# Substitutions in a minibinder against an Actinomycetota protein

The target is the mycothiol-dependent maleylpyruvate isomerase metal-binding domain-containing protein from Actinomycetota.

Target sequence: MDDNAELHLAVCRRFGEAVAAATGRWDRPSPCDAWDARGVLEHVIGFHDVLLLRPLGLKPDRPREDPLERWRLTYRSLTEAFTSGVATRLDAYPLIPNLTRDVLVHTWDLARAAGADDSLDPEWCERFCVGLPTDSQTLSSGAMFKAPLVVPAESDAQTRLLAGLGRDPRWRPRTS

Starting binder sequence: MKRFSRELTEEEKEEIFSELLPGWEELYKEFKNNAGESETEYDIGEKTSDALEEFAEKVFDEFR

Structure prediction before any mutation:
Amino acid sequence: MDDNAELHLAVCRRFGEAVAAATGRWDRPSPCDAWDARGVLEHVIGFHDVLLLRPLGLKPDRPREDPLERWRLTYRSLTEAFTSGVATRLDAYPLIPNLTRDVLVHTWDLARAAGADDSLDPEWCERFCVGLPTDSQTLSSGAMFKAPLVVPAESDAQTRLLAGLGRDPRWRPRTS
Amino acid sequence: MKRFSRELTEEEKEEIFSELLPGWEELYKEFKNNAGESETEYDIGEKTSDALEEFAEKVFDEFR
């Protein structure tokens, strides 16, 4: 298993901690304007299904309820896809670093929505600060990707990554 | 399953990904806005993934 696959599974494992912490809080708004905390999870699951699991025939039969089990089954299938090496055959395989970045940022989105531990590994954040798109034509105008926010140059890696992808690092759910 | 016949540049990879993310968002919003009373968030997500899969193939074709 190559370094990109190892990193992807590690980031997905950290995402799973945010999923577990979101118990009872799935209807809270998230930093993504398009969806609440439940929508963040379903986006992450759906993108993995479309890019990786459906093409490989590894999409699990998931319960309609129980978000934690929905994620655990997904993570199990991803582990199989990467450790077996079959994921390397896919058109989407070169995009794995982009998907890993997406999952890392969505870990923060979910944790912040849930009021849980929203710290991300600083080495992962530093890695993804390199090569962030700055061109508005490359960045979509959707709710998930917005124009970069300006932050002090001495900000920590997590702050720079989030702001670089248009997240307000001080975002908090409203109490209503 | 189709494969790219060449290595993609980092810019091309970002371009592909940047088309797919807003595509998912727009499809999700459309299906949610048109959802029947019995449709749950999981049903909306499945419809979105079905439609995105077709869109993703068109996007990949642009770079082949």

All structures and effects on binding are a prediction model's estimates, presumably reasonable but not measured.

## The helix faces and the N-terminal loop

The first design changes binder Glu25 to Lys and Glu53 to Asp. Glu25, in helix 1, lies against target Ala34, Trp35, Gly142 and Ala143 and hydrogen-bonds to the Ala143 backbone; Glu53, in helix 2, pairs with target Arg54. The substitutions are predicted to impair binding. Asp53 keeps the salt bridge, whereas Lys25 loses the hydrogen bond and the Trp35 contact, making it the likelier cause.

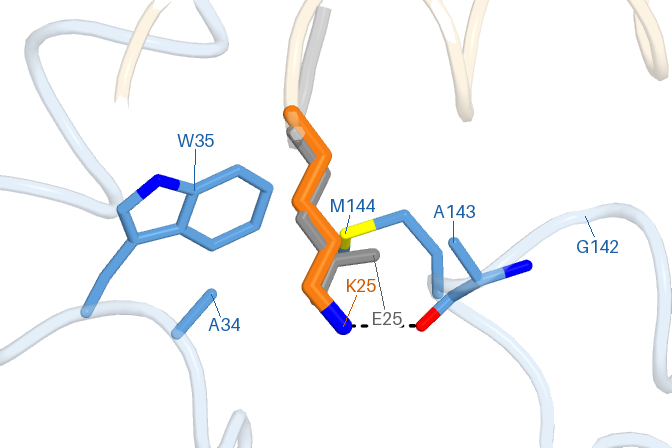
Glu25 to Lys, with the old side chain gray, the new one orange, and target residues including Trp35 and Ala143 blue. Here and below, any dashes link polar atoms that lie close in one sampled model; the text follows the consensus of the predictions, so the two can differ.

The starting binder remains the template, the best design so far. Its Glu25 now changes to Val, and Lys29, which rests on target Ala34, to Met. Predicted binding is essentially unchanged, and neither substitution is kept. Met29 only grazes Ala34, while Val25 meets target Trp35 and Met144, perhaps offsetting the lost hydrogen bond with nonpolar contact.

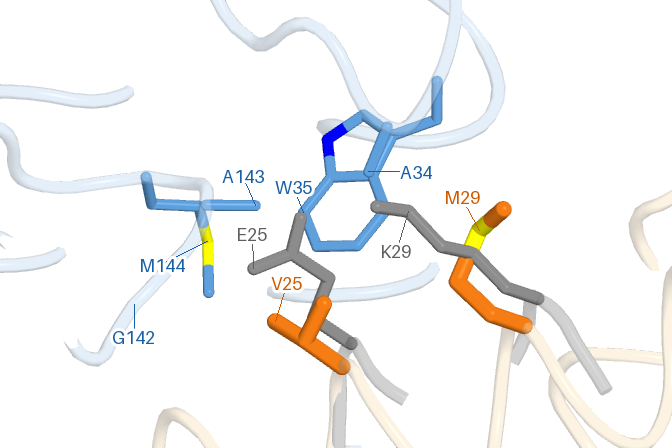
Glu25 to Val and Lys29 to Met, near target Ala34, Trp35 and Met144.

Next, binder Phe17 to Leu accompanies Glu41 to Gln. Phe17 sits among target Phe47, Asn98, Leu99 and Asp102, and Glu41 touches target Arg38. This design is predicted to impair binding severely. Gln41 retains its contact, but Leu17 reaches only Asn98, and the binder's N-terminal loop loses its backbone hydrogen bonds to target Asp91. Leucine may be too short for this pocket.

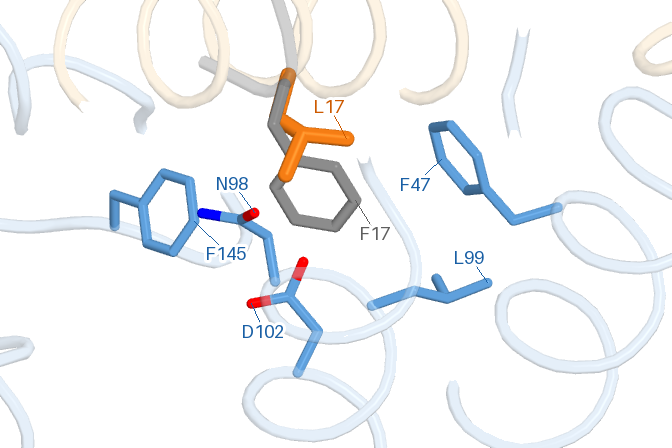
Phe17 to Leu, among target Phe47, Asn98, Leu99 and Asp102.

Binder Leu21 to Arg is combined with Tyr42 to Glu. Leu21 contacts target Phe47, Met144 and Phe145; Tyr42 lies against target Glu42, Arg64 and Arg70, hydrogen-bonding to target Arg38 and the Arg64 backbone. The pair is predicted to improve binding, and this design becomes the template. Arg21 forms a salt bridge with target Asp102 while still touching Met144 and Phe145, and binder Glu42 forms one with Arg38. These pairings apparently outweigh the nearby like charges of target Arg101 and Glu42, though neither substitution can be credited alone.

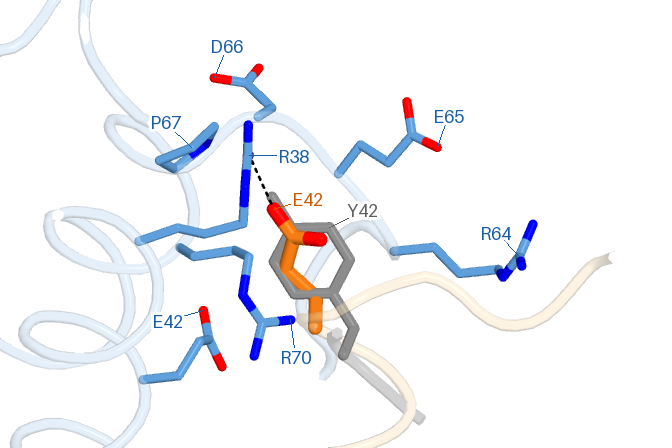
Tyr42 to Glu, near target Arg38, Glu42, Arg64 and Arg70.

On the new template, Phe4 changes to Lys and Phe17 to Tyr. Phe4 holds target Asp91 through packing and a backbone hydrogen bond, and Phe17 now contacts target Phe47, Leu51, Leu95, Asn98 and Leu99. Binding is predicted to be greatly impaired. Lys4 finds no lasting partner, and Tyr17 hydrogen-bonds to target Asp102 but leaves Phe47, Leu51 and Leu99. Its hydroxyl may draw the ring away from the hydrophobic surface.

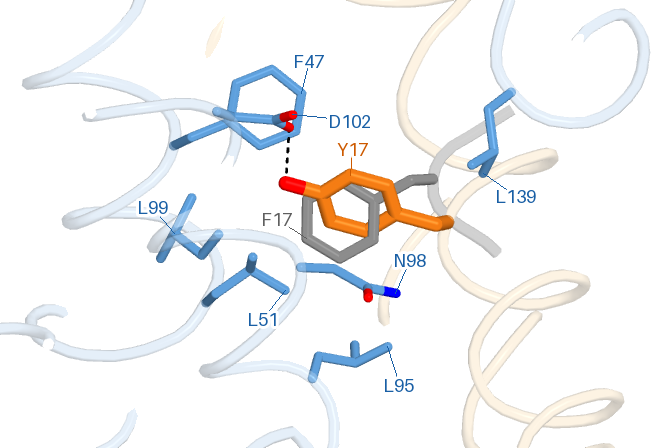
Phe17 to Tyr, with target Phe47, Leu95, Asn98 and Asp102.

Another design takes binder Ser18 to Thr and Phe60 to Lys. Ser18 makes a backbone hydrogen bond to target Ser141, and Phe60, late in helix 2, covers target Leu51 and Leu95. A large impairment is predicted. Thr18 touches target Thr138 instead, and Lys60 leaves the leucines to pair with target Asp91, which loses its bond to the binder's Arg3 backbone. The salt bridge seems a poor exchange for hydrophobic packing.

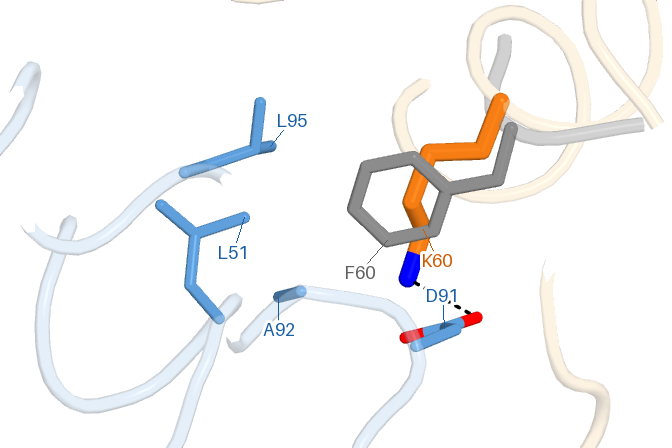
Phe60 to Lys, beside target Leu51, Asp91 and Leu95.

Binder Glu25 to Ala and Glu41 to Pro replace residues that contact target Ala143 and Arg38, respectively. Modelled binding stays about level, so the template stands. Ala25 touches target Trp35 and Pro41 remains against Arg38. Neither glutamate appears essential, and proline is probably tolerated because it falls at the start of helix 2.

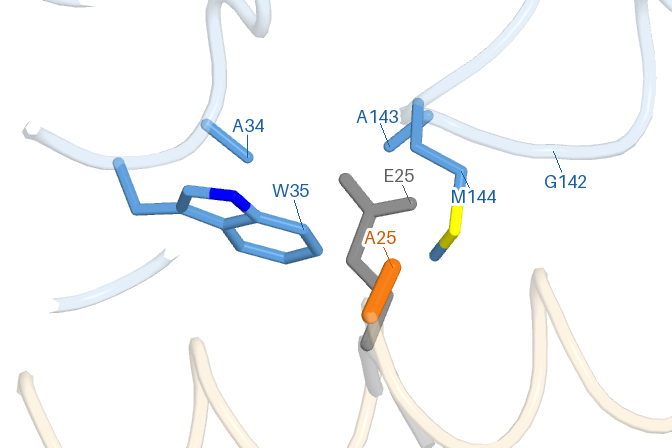
Glu25 to Ala, near target Trp35 and Ala143.

## Around target Phe47 and Asp102

Binder Arg21 to Lys comes with Leu52 to Lys. Arg21 pairs with target Asp102, and Leu52 rests on target Phe47 and Val50. The design is predicted to impair binding sharply. The binder cannot be placed reliably, so its new contacts are unknown. A charge at the hydrophobic site of Leu52 is a plausible cause, although losing the arginine may also matter.

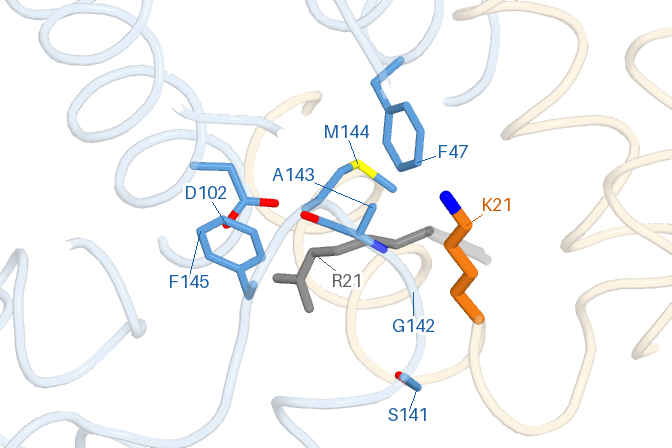
Arg21 to Lys, overlaid on the template's pose near target Phe47, Asp102 and Met144.

Binder Phe17 to Tyr is then paired with Glu57 to Val. Phe17 occupies the pocket by target Phe47 and Leu99, while Glu57 lies near the like charge of target Asp91. Predicted binding is again heavily impaired, and no dependable binding mode emerges. Removing a repulsion should be harmless in itself, so suspicion falls on the tyrosine, though valine also suits helices poorly.

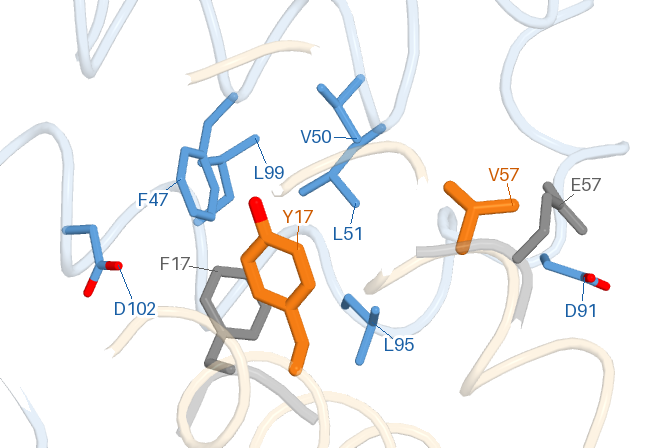
Phe17 to Tyr and Glu57 to Val, overlaid on the template's pose with target Phe47, Asp91 and Leu99.

Changing binder Arg21 to Phe and Glu57 to Asn removes the partner of target Asp102 and the acid near target Asp91. This is predicted to impair binding markedly. Phe21 contacts target His43, Phe47, Asp102, Met144 and Phe145, while Asn57 makes no persistent contact. The ring lies against Asp102 without balancing its charge, which may explain why the added packing does not compensate.

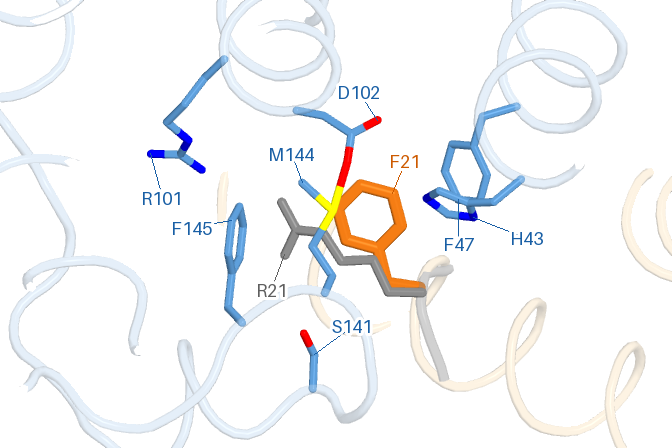
Arg21 to Phe, among target His43, Phe47, Asp102 and Phe145.

The next design joins binder Phe17 to Tyr with Phe60 to Leu, altering two rings that both touch target Leu51 and Leu95. The predicted impairment is large, and the complex is too uncertain for contacts to be read. Every design with Tyr17 fares badly, suggesting that the pocket disfavors a hydroxyl, although each carries a second substitution.

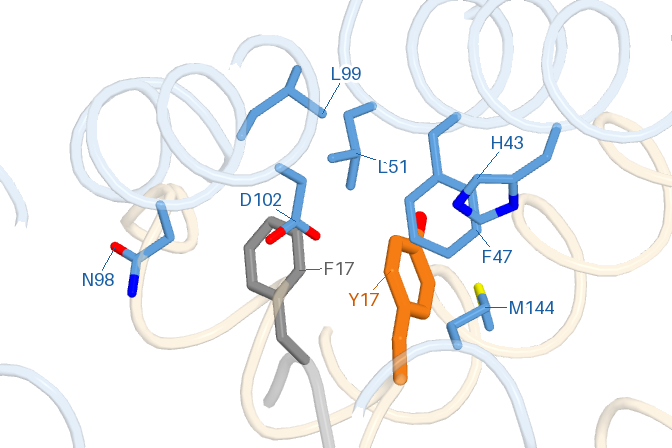
Phe17 to Tyr, overlaid on the template's pose beside target Phe47, Leu51 and Leu99.

## The arginine cluster and the Trp35 surface

Binder Glu25 to Lys is tried with Glu42 to Tyr. Glu25 bonds to the backbone of target Ala143, and binder Glu42 pairs with target Arg38. Together they are predicted to impair binding. Lys25 has no stable contact, and Tyr42 touches target Arg64 and Arg70 but not Arg38. Either lost polar interaction could be responsible.

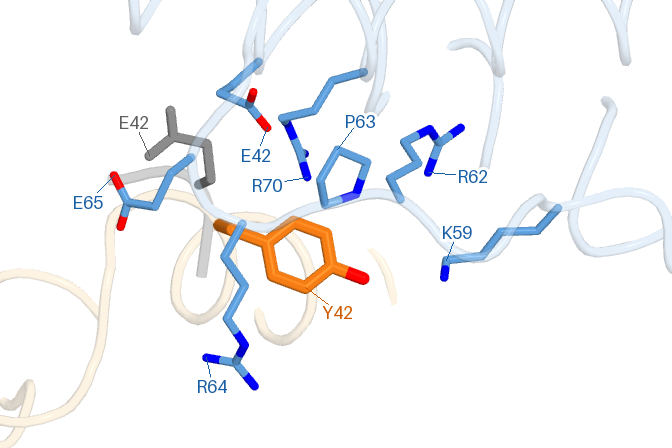
Binder Glu42 to Tyr, near target Glu42, Arg64 and Arg70.

Binder Trp24 to Val accompanies Glu42 to Gln. Trp24 spans target Trp35, Glu42, His43 and Phe47, while the binder's glutamate engages target Arg38. Binding is predicted to suffer greatly. Val24 reaches only Phe47, and Gln42 gives up the salt bridge while bonding to the backbone of target Arg64. Lost aromatic surface and lost charge probably both contribute.

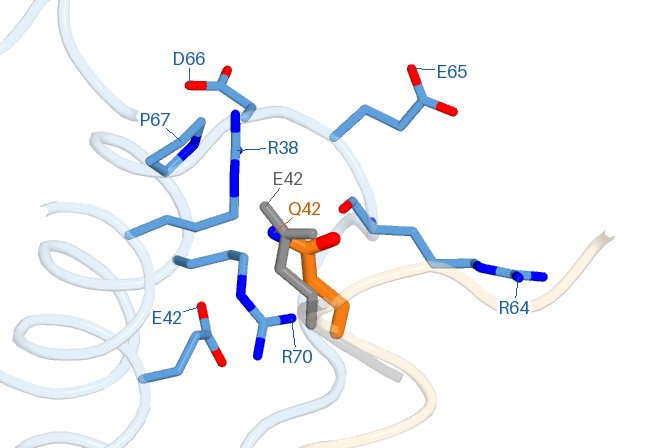
Binder Glu42 to Gln, beside target Arg38, Arg64 and Arg70.

Binder Arg21 to Ile and Glu42 to Tyr replace the partners of target Asp102 and Arg38. The combination is predicted to impair binding. Ile21 contacts target Phe47, Met144 and Phe145, as the original leucine does, and Tyr42 lies on target Arg64 and Arg70. This near reversal to the starting binder supports the inference that charge pairing helps at one or both sites.

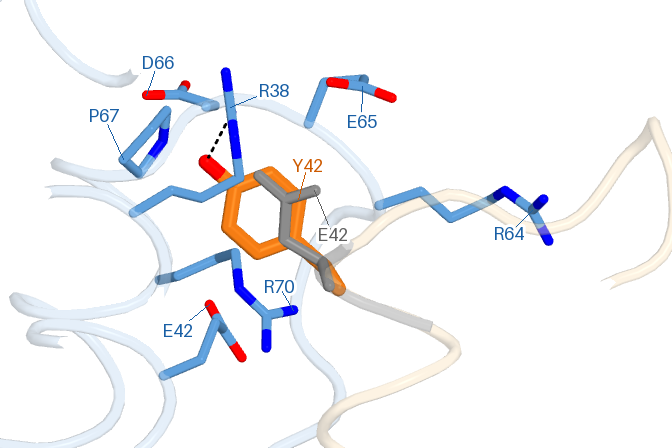
Binder Glu42 to Tyr, with target Arg38, Glu42, Arg64 and Arg70.

In another design, binder Trp24 changes to Thr and Asp43 to Trp. Trp24 stretches from target Trp35 to Phe47, and Asp43 forms a salt bridge with target Arg64. A severe impairment of binding is predicted. Thr24 keeps only target His43 and Phe47, Trp43 finds no consistent partner, and binder Glu42 loses target Arg38. A tryptophan at position 43 apparently cannot replace the one removed from 24.

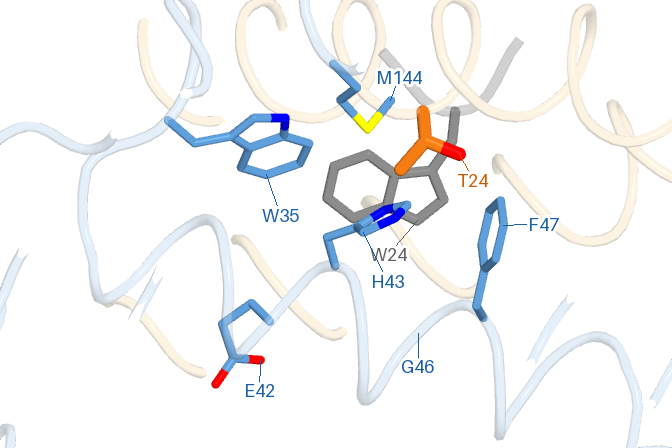
Trp24 to Thr, against target Trp35, His43 and Phe47.

## The rim and the hydrophobic center

Binder Lys2 to Arg is combined with Ser49 to Ala. Lys2 only brushes target Asp91, and Ser49 sits against target Gly46. The design is predicted to improve binding and becomes the template. Arg2 makes a backbone-to-backbone hydrogen bond with Asp91, Ala49 lightly touches target Gly46, Val50 and Arg54, and binder Arg21 gains contact with target Phe47. A better anchored loop or alanine's preference for helices could explain the gain.

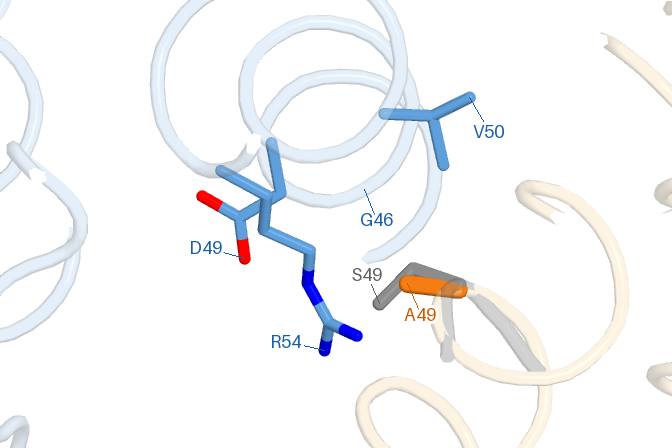
Ser49 to Ala, near target Gly46, Val50 and Arg54.

Binder Ser18 to Ala and Pro22 to Ala alter residues in marginal contact with target Ser141 and, for Ser18, Thr138. Little change in binding is predicted, and the template is retained. Ala18 settles against Thr138 while Ala22 hardly reaches Ser141, suggesting that neither original side chain contributes much.

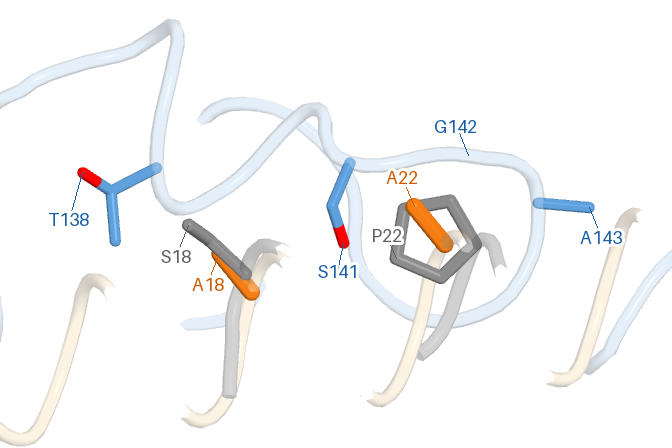
Ser18 to Ala and Pro22 to Ala, beside target Thr138 and Ser141.

Binder Tyr28 to Ala comes with Leu52 to Phe. Tyr28 rests on target Trp35, and Leu52 on target Phe47 and Val50. These substitutions are predicted to impair binding. Ala28 contacts target Trp35, Glu42 and His43, while Phe52 exchanges Phe47 for target Leu51, and binder Leu20 also loses Phe47. Redistributing bulk may shift how the helices sit.

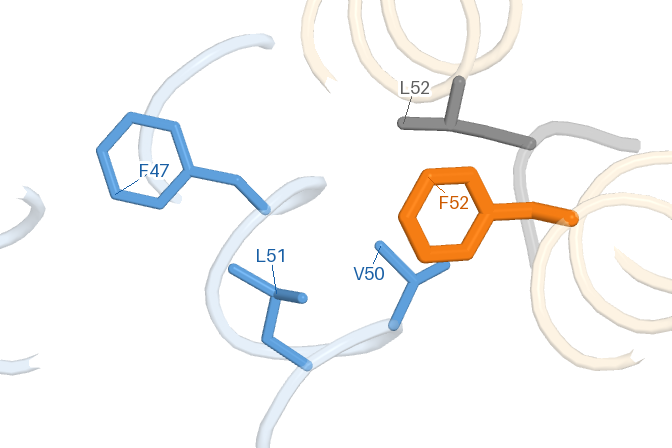
Leu52 to Phe, with target Phe47, Val50 and Leu51.

Binder Phe17 to Met is paired with Ser18 to Ala. Phe17 contacts target Phe47, Leu51, Leu95, Asn98, Leu99 and Asp102, while Ser18 skims target Thr138 and Ser141. Predicted binding is about the same, and neither substitution is carried forward. Ala18 touches Thr138, and Met17 keeps Phe47, Asn98 and Leu99. Flexible, nonpolar methionine plausibly reaches surface that leucine misses, without introducing tyrosine's hydroxyl.

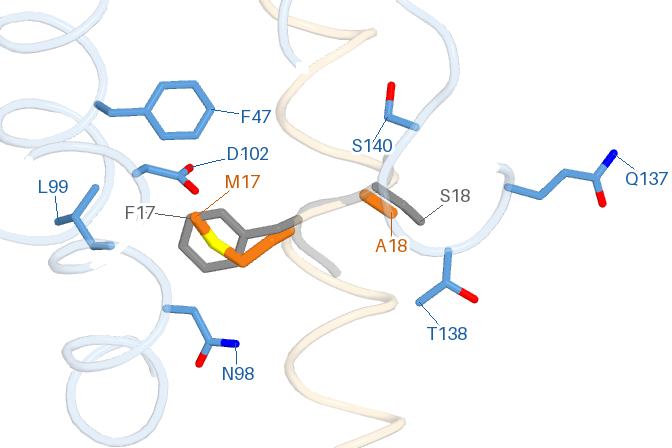
Phe17 to Met and Ser18 to Ala, near target Phe47, Leu99 and Thr138.

## The whole interface

The best design carries Lys2 to Arg, Leu21 to Arg, Tyr42 to Glu and Ser49 to Ala. Together these are predicted to improve binding greatly over the starting binder, and the interface is modelled with confidence.

Final binder sequence: MRRFSRELTEEEKEEIFSELRPGWEELYKEFKNNAGESETEEDIGEKTADALEEFAEKVFDEFR

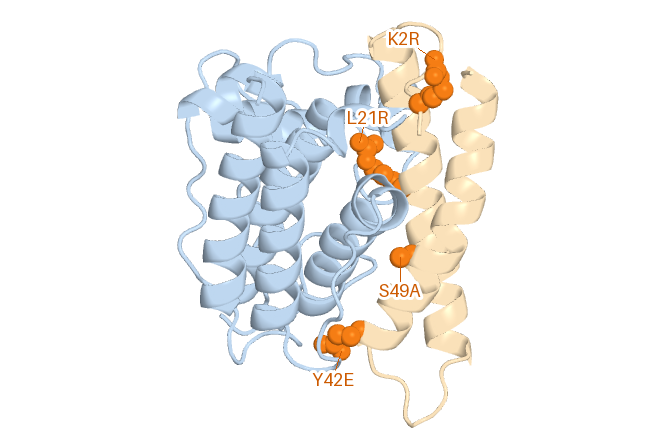
The final complex, with the target pale blue, the binder pale orange and the substituted side chains as orange spheres.

The predictions favor a hydrophobic center in which binder Phe17, Leu20, Trp24 and Leu52 surround target Phe47, with Phe60 on target Leu95. Position 17 appears to need a nonpolar side chain with reach, Phe or Met, and position 24 a large ring. Around this center they favor complementary charges: Arg21 for target Asp102, binder Glu42 for target Arg38, and acids at 43, 46, 50 and 53 facing the basic surface that includes target Arg54 and Arg64. They also favor an N-terminal backbone held against target Asp91. Binder positions 18, 22, 25, 29 and 41 allow some variation.

Because the substitutions come in pairs, individual blame is tentative. The predictions nevertheless argue against Tyr or Leu at binder position 17, small residues at 24, lysine at 4, 25, 52 or 60, and giving up the charges at 21 and 42.